A patch that mixes charged side chains, oily ones and the edge of a strand asks a binder to do several kinds of chemistry at once. Burying a charge costs it its water, while hydrophobic groups and backbone hydrogen bonds each need a close fit. Here an antibody Fv faces such a patch on the UPF0102 protein CVV03_03100, from Bacillota.

Target: MAISVVFNLNNRFNNRELGALGENLVISILKEKGCAILRQNFRSRYGEIDIVAKDRGSIVFIEVKTRKSTRYGTPEEAVDLRKQKQLRLMALHYLSKHFTPSAGYRFDVYSILLNKDNQPESIKVLENCF

Starting Fv: VH: QVQLQQSDAELVKPGASVKISCKASGYNFTVRFIHWVKQKPEQGLEWIGYISLNNGRTKYNEKFKGKATLTADKSSSTAYMQLNSLTSEDSAVYFCKMLIPGYWGQGTTLTVSS VL: DIVMTQSQKFMSTSLGNRVSVTCKASQNIGNFLAWFQQKPGQSPKTLIYSASRRHSGVPDRFTGSGSGTDFTLTINNVQSEDLAEYFCQQQDSAPFTFGGGTKLEIK

Predicted starting complex, target first:
């Protein structure tokens, strides 16, 4: 019981910490691009969107995938269809509350691979990918 | 490992132009920004601007508009900064850098002297 | 433009001491703040990014803290090789401005 709980808490903290680092790196990239950050970690009954940003005339809904470099070497992961549907529902929910004009929108995926020192080894952006 | 290699030091006369290069290697990024920074002796650091190695888009500090022109060659992963109408105020060490990850070039010393 | 202020231009300390270098932003920049070390005759080297995260190869005795407008670089157990100038830079929005620097002398 106690050992299992400690192990699960350690794994959860590590994953949250990697996720937070990854999101912070993506926000830094978006700021370099001149994007406005509208929301971080937007939650609803449909799920969660990692980052909502504005890129010129478009609202961008962003999924951030962060992992440590491993010997397996997989470079990126596609967002599965179930997650895509969830993200679309979340986006419709956000847009209905916050925008009524003909704002364009898209979904981007940032795939971040960190080395052992938590430095980015690879950053891939899949724009408008669903 | 990311490396930013800059061109050699330059000694030039007032009124001339100079073009400094910064070659980036050792990374796997689809979004690549090269920033340029000026440091005069005994003075602070000034951000000049950036260029995207992917699509050539630039952003300039207003102070350097007209003085600096940033260009890039995507195929060689090389950024360039041209400085025009040189005066002694342009004598400085110029660095290229990335913000993410936070790597710096070795610097290029520019001396503008009659 | 976001003004970055390092109020102390010079600091002096002894080996083994703890020293803190401060940096203040003219507006809220979240944690989008980096710290750099520049030794005499060298290019700058990144110490800290995202206010508190150490860059690769940076010793544990360097720590960053703060968010919003007030930031601190703390150097514990100061070593002779820490003789340098220390700069902050906000990385929140262009122009990505630097602090004026703090020169650390070791006696």
């Amino acid at each position: 019981m106690a050992i299992s709980v400690v192990f699960n808490l350690n794994n959860r903290f590590n994953n949250r910490e990697l996720g937070a680092l990854g999101e912070n790196l993506v926000i830094s990239i978006l700021k370099e691009k001149g994007c406005a950050i509208l929301r971080q970690n937007f939650r609803s009954r449909y799920g969660e969107i990692d980052i909502v940003a504005k890129d010129r005339g478009s609202i961008v809904f962003i999924e951030v995938k962060t992992r440590k470099s491993t010997r397996y070497g997989t470079p990126e992961e596609a967002v599965d269809l179930r997650k895509q549907k969830q993200l679309r529902l979340m986006a419709l929910h956000y847009l209905s509350k916050h925008f009524t004009p003909s704002a364009g929108y898209r979904f981007d995926v940032y795939s971040i691979l960190l080395n052992k020192d938590n430095q980015p080894e690879s950053i891939k952006v899949l724009e408008n990918c669903f | 490992q990311v490396q930013l290699q800059q061109s050699d030091a330059e000694l030039v006369k007032p009124g001339a132009s100079v073009k400094i290069s910064c070659k980036a290697s050792g990374y796997n990024f689809t979004v690549r920004f090269i920033h340029w920074v000026k440091q005069k002796p005994e003075q602070g650091l000034e951000w000049i601007g950036y260029i995207s190695l992917n699509n050539g888009r630039t952003k300039y500090n207003e102070k350097f508009k007209g003085k600096a022109t940033l260009t890039a060659d995507k195929s060689s992963s090389t950024a360039y900064m041209q400085l025009n109408s040189l005066t002694s105020e342009d004598s400085a060490v110029y660095f290229c850098k990335m913000l993410i990850p936070g790597y710096w070039g070795q610097g290029t010393t520019l001396t503008v002297s009659s | 433009d976001i003004v970055m202020t390092q109020s102390q231009k010079f600091m002096s300390t002894s080996l083994g001491n703890r020293v803190s270098v401060t940096c203040k932003a003219s507006q809220n920049i979240g944690n989008f703040l980096a710290w750099f070390q520049q030794k005499p005759g060298q290019s700058p080297k990144t110490l800290i990014y995202s206010a508190s995260r150490r860059h690769s190869g940076v010793p544990d005795r360097f720590t960053g803290s703060g968010s919003g407008t007030d930031f601190t670089l703390t150097i514990n157990n100061v070593q002779s090789e820490d003789l340098a100038e220390y700069f902050c830079q906000q990385q929140d929005s262009a122009p990505f401005t630097f602090g004026g620097g703090t020169k650390l002398e070791i006696k």

Nothing here is measured in a lab: every structure is computed, and every effect is a prediction. Numbering runs sequentially along each chain. Antibody residues are labelled heavy or light, and all others belong to the target. The baseline is the best design so far.

## Heavy H35F, light Y49S and S56L

With heavy H35F, light Y49S and light S56L, predicted binding weakens sharply. The original side chains hydrogen-bond to the target: heavy H35 to E32, light Y49 to Q119 and the N118 backbone, and light S56 to D117. Losing those bonds may explain the drop, but the variant has no reliable pose and no single substitution can be blamed.

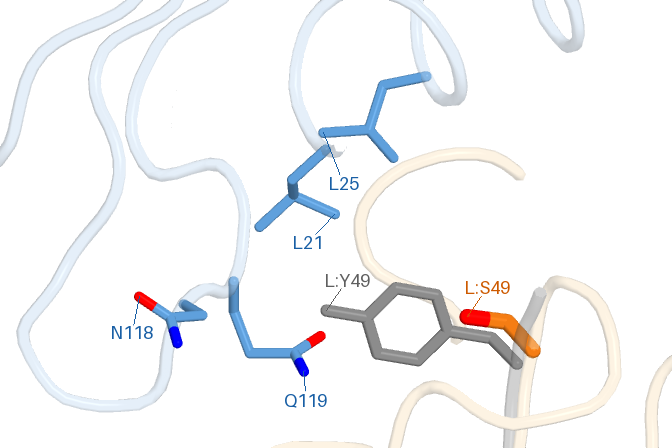
Light Y49S on the earlier pose near target L21, L25, N118 and Q119, with the old side chain gray, the new one orange and the target blue. Here and below, any dashes link polar atoms that lie close in one sampled model; the text follows the consensus of the predictions, so the two can differ.

## Heavy F33R and L99Y

Under heavy F33R and L99Y, computed affinity falls steeply. Heavy F33 rests against E32 and K33, and heavy L99 against E32. The variant's placement is uncertain, though added charge and bulk could both disturb this snug arrangement.

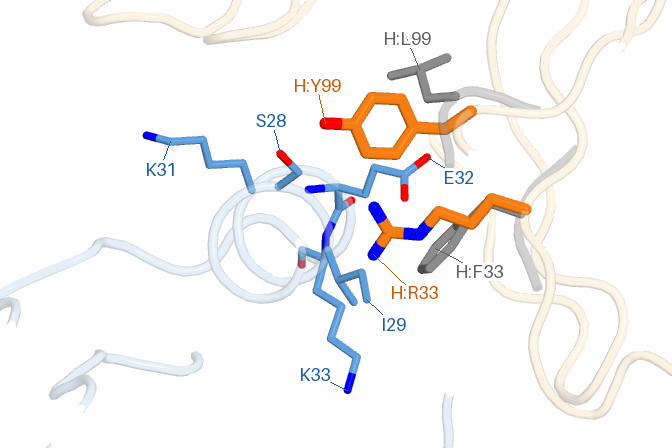
Heavy F33R and L99Y on the earlier pose, with target K31, E32 and K33.

## Heavy T30Y

Modelled engagement by the heavy T30Y variant wanes. The threonine pairs backbones with I123, touches K124 and hydrogen-bonds to the V125 backbone. No dependable pose emerges, but a large ring may not fit so close to the strand.

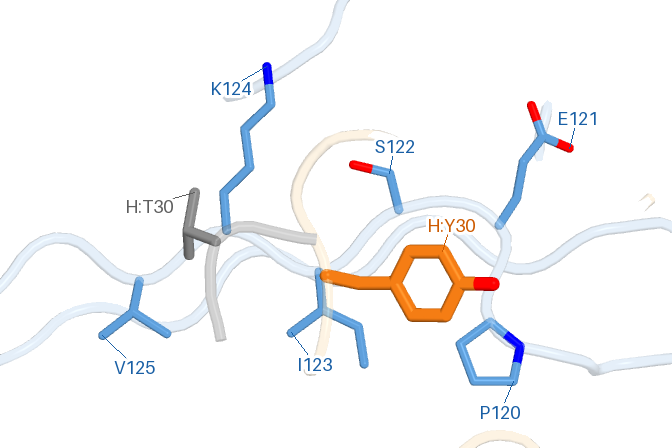
Heavy T30Y on the earlier pose, beside target I123, K124 and V125.

## Light F32K

Light F32K weakens predicted binding. The phenylalanine lies across N24, I27, S28 and K31 on a target helix. Lysine's position is unresolved, but it plausibly covers less of that surface and brings positive charge near K31.

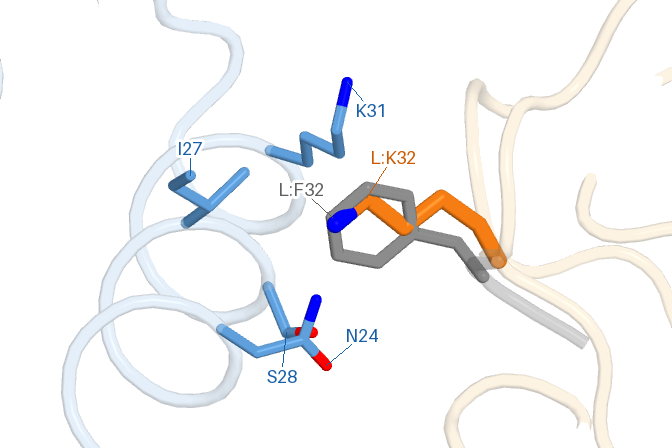
Light F32K on the earlier pose, with target N24, I27, S28 and K31.

## Light R53T

Under light R53T, expected affinity holds steady. The CDR-L2 arginine touches L21, whereas threonine makes no lasting contact, suggesting that arginine contributes little here. The starting design remains the baseline.

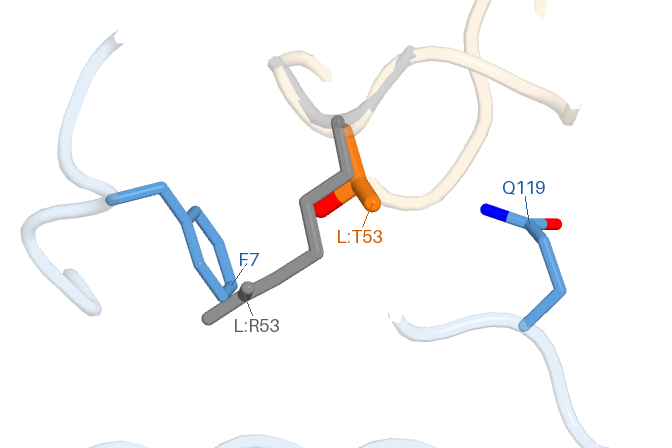
Light R53T near target F7 and Q119, with the old binder laid onto the new pose.

## Heavy F33E, light F32I and F96R

Predicted engagement wanes greatly with heavy F33E, light F32I and light F96R. Three aromatic rings leave the helix together, two of them from around E32. Lost packing is a likely cause, though the variant cannot be placed with confidence and the effects cannot be separated.

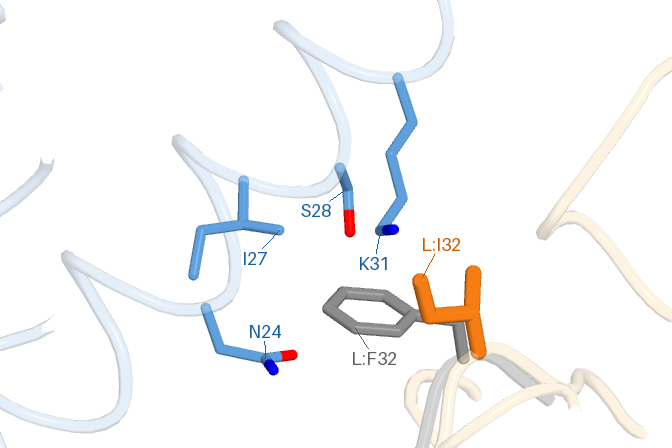
Light F32I on the earlier pose, with target N24, I27, S28 and K31.

## Heavy N28S and light R53M

Heavy N28S with light R53M improves predicted binding and becomes the baseline. Heavy S28 only grazes the strand where asparagine made hydrogen bonds. Light M53 reaches F7 and F13, where arginine touched L21. A flexible, nonpolar side chain should suit those rings, although neither substitution is tested alone.

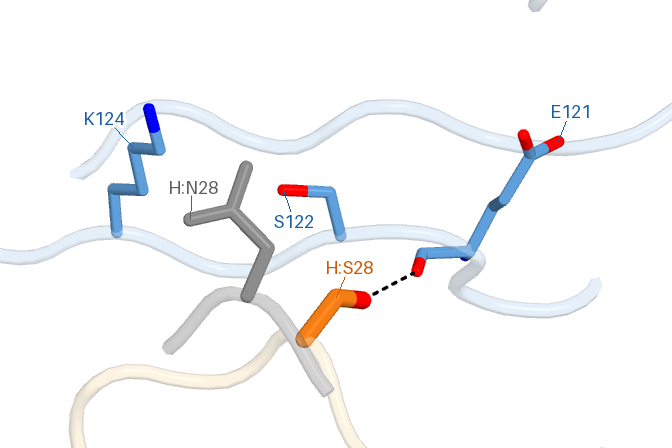
Heavy N28S beside target E121, S122 and K124.

## Light H55F

Under light H55F, computed affinity is about the same. Histidine only brushes Q119 in this baseline, while phenylalanine rests against it. The extra contact brings no clear benefit, and histidine stays.

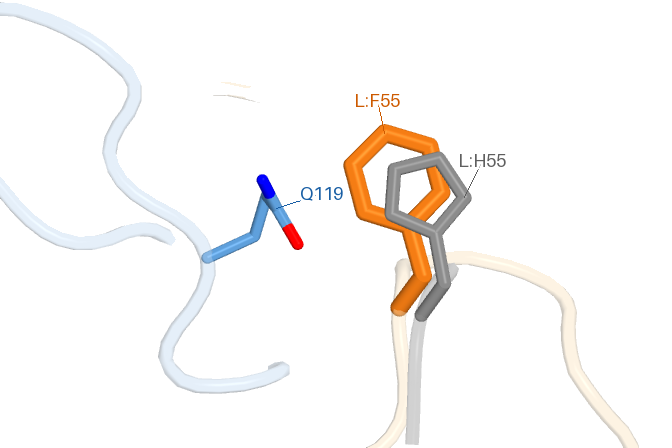
Light H55F beside target Q119.

## Heavy S28N, F29Y and V31D

Modelled engagement intensifies with heavy S28N, F29Y and V31D, and all three carry forward. Heavy N28 regains its hydrogen bonds with S122 and I123. Heavy Y29 keeps the ring's contact with those residues and adds a hydrogen bond to the P120 backbone. Heavy D31 gives up valine's contact with V125. The added bonds may drive the gain, but the credit cannot be divided.

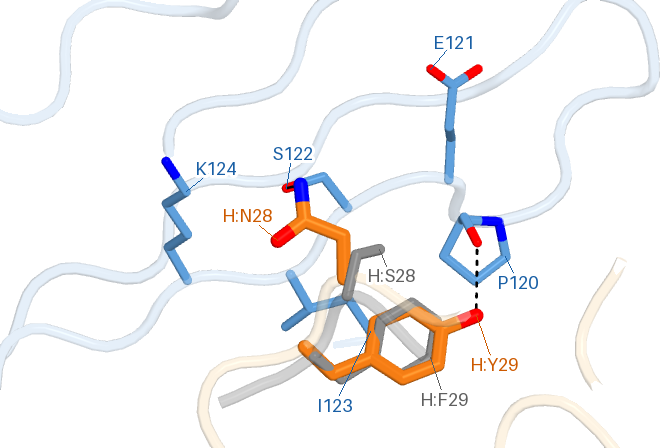
Heavy F29Y and S28N along target P120, S122 and I123.

## Heavy Y29R

Heavy Y29R improves predicted binding and sets a new baseline. Tyrosine's bond to P120 disappears, but arginine packs against I29 and I123 and forms a salt bridge with E32. It seems to meet both needs of this spot, offering a carbon chain to the isoleucines and a positive tip to the glutamate.

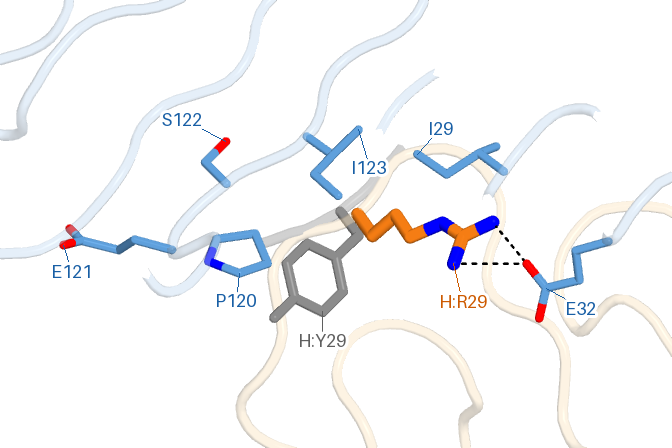
Heavy Y29R among target I29, E32, P120 and I123.

## Heavy N54S and light Q91H

Under heavy N54S and light Q91H, expected affinity holds steady. Heavy position 54 has no persistent contact either way. Light Q91 skims K31, and histidine skims both S28 and K31. Both positions appear peripheral, and neither substitution is kept.

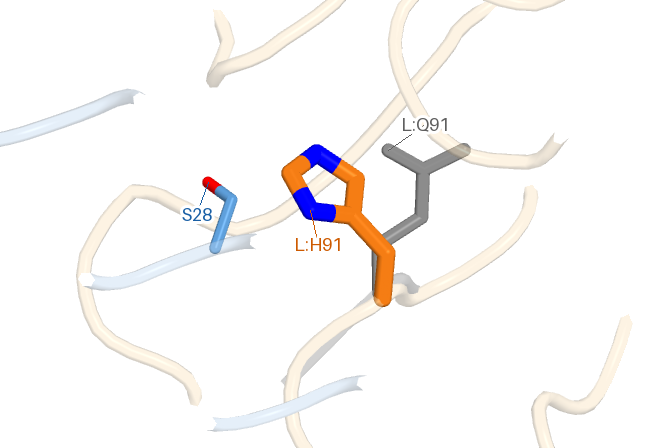
Light Q91H near target S28.

## Heavy I100S

Predicted engagement by the heavy I100S variant wanes dramatically. This CDR-H3 isoleucine sits against S28 and I29. The variant yields no trustworthy pose, but a small, polar serine probably leaves a gap where the helix needs nonpolar cover.

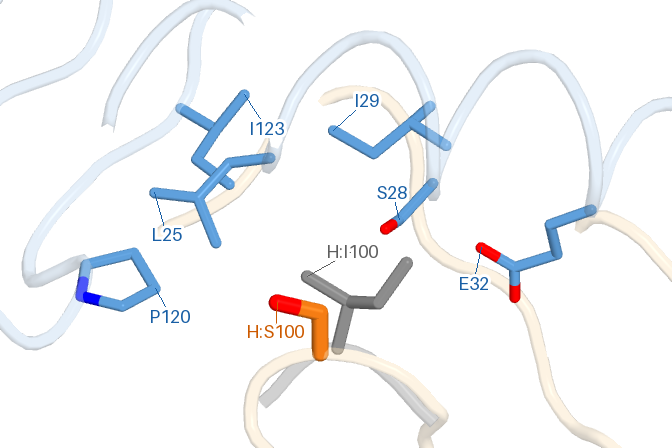
Heavy I100S on the earlier pose, with target L25, S28, I29 and E32.

## Heavy N28T and R29Y

Heavy N28T with R29Y weakens predicted binding. Heavy T28 still touches S122 but loses the backbone pairing with I123. Heavy Y29 recovers its bond to P120 at the expense of the E32 salt bridge. This agrees with the earlier preference for arginine, though threonine may add to the loss.

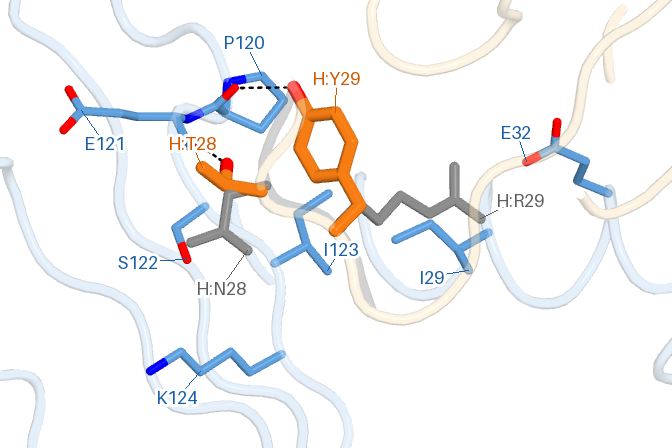
Heavy R29Y and N28T with target I29, E32, P120, S122 and I123.

## Heavy T30D

Under heavy T30D, computed affinity barely moves. Aspartate keeps the hydrogen bonds to the I123 and V125 backbones and the contact with K124, losing only the packing against V125. Taken with the tyrosine result, this suggests a need for something compact and polar. Threonine stays.

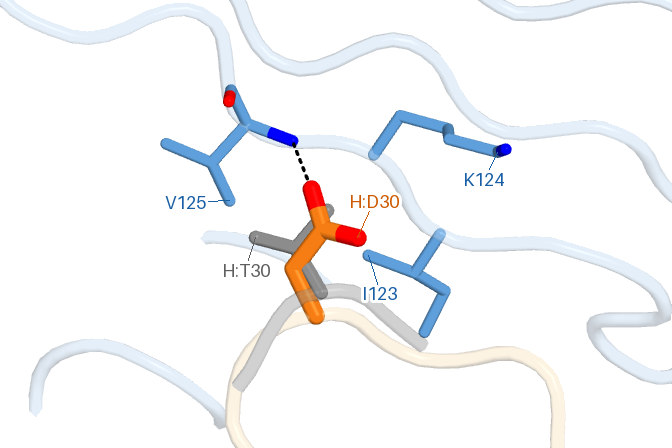
Heavy T30D beside target I123, K124 and V125.

## Heavy L99M and light S52T

Modelled engagement is essentially unchanged with heavy L99M and light S52T. Methionine lies against E32 as leucine does, and light position 52 remains at the fringe near L9. These conservative swaps appear tolerated, but are not adopted.

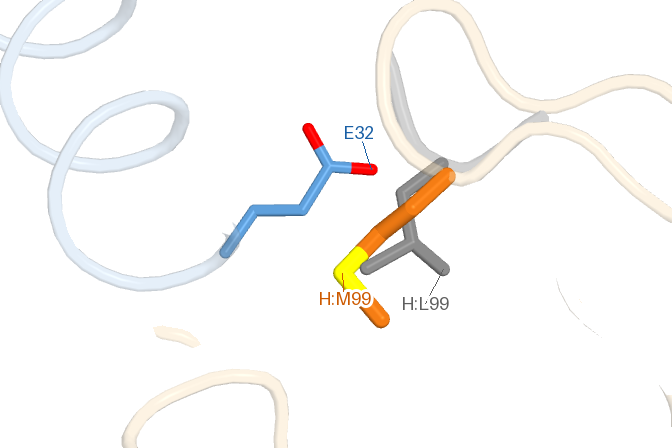
Heavy L99M against target E32.

## Heavy R29F and light M53T

Heavy R29F with light M53T weakens predicted binding. Heavy F29 packs along P120, S122 and I123 but offers E32 no charge. Light T53 loses methionine's contacts with F7, F13 and L21. Either loss could be responsible, and the baseline stands.

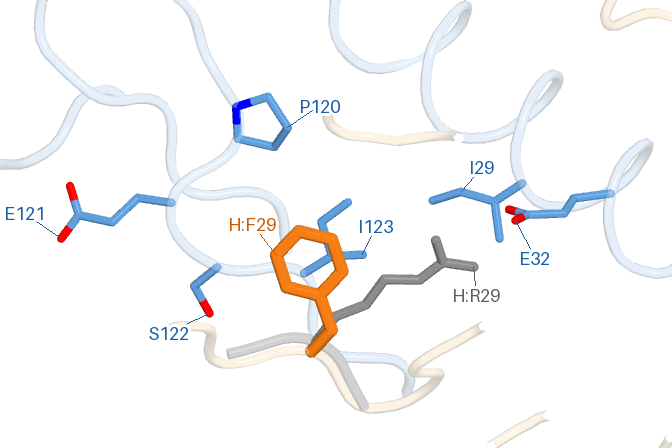
Heavy R29F with target I29, E32, P120, S122 and I123.

## What this target wants

The best design is the baseline set by heavy Y29R. It differs from the start by heavy F29R, heavy V31D and light R53M, and is predicted to bind far better, with a confidently modelled interface.

Final Fv: VH: QVQLQQSDAELVKPGASVKISCKASGYNRTDRFIHWVKQKPEQGLEWIGYISLNNGRTKYNEKFKGKATLTADKSSSTAYMQLNSLTSEDSAVYFCKMLIPGYWGQGTTLTVSS VL: DIVMTQSQKFMSTSLGNRVSVTCKASQNIGNFLAWFQQKPGQSPKTLIYSASMRHSGVPDRFTGSGSGTDFTLTINNVQSEDLAEYFCQQQDSAPFTFGGGTKLEIK

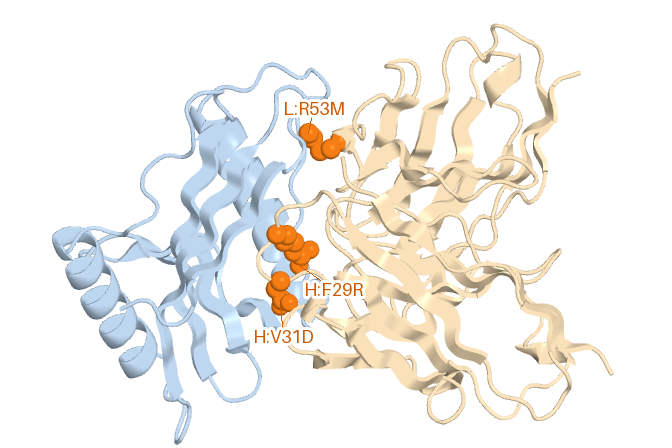
The final complex, with the target pale blue, the binder pale orange and side chains that differ from the start as orange spheres.

The predictions favor an interface built around target E32. Heavy R29 supplies a countercharge and heavy H35 a hydrogen bond, while heavy F33, heavy L99 and light F96 pack around it. Farther along the helix, they favor a sizeable nonpolar side chain at heavy 100 and an aromatic ring at light 32.

At the target strand, the best design pairs backbones with I123 through heavy N28 and a compact, polar heavy 30, where threonine and aspartate fare alike. Light M53 covers F7, F13 and L21, and light Y49 and S56 hydrogen-bond to the D117–Q119 loop, although their individual contributions are not isolated.

The clearest things to avoid are serine at heavy 100, lysine at light 32 and tyrosine at heavy 30. The predictions also disfavor trading heavy R29 for an aromatic ring, or stripping away several rings or hydrogen bonds at once.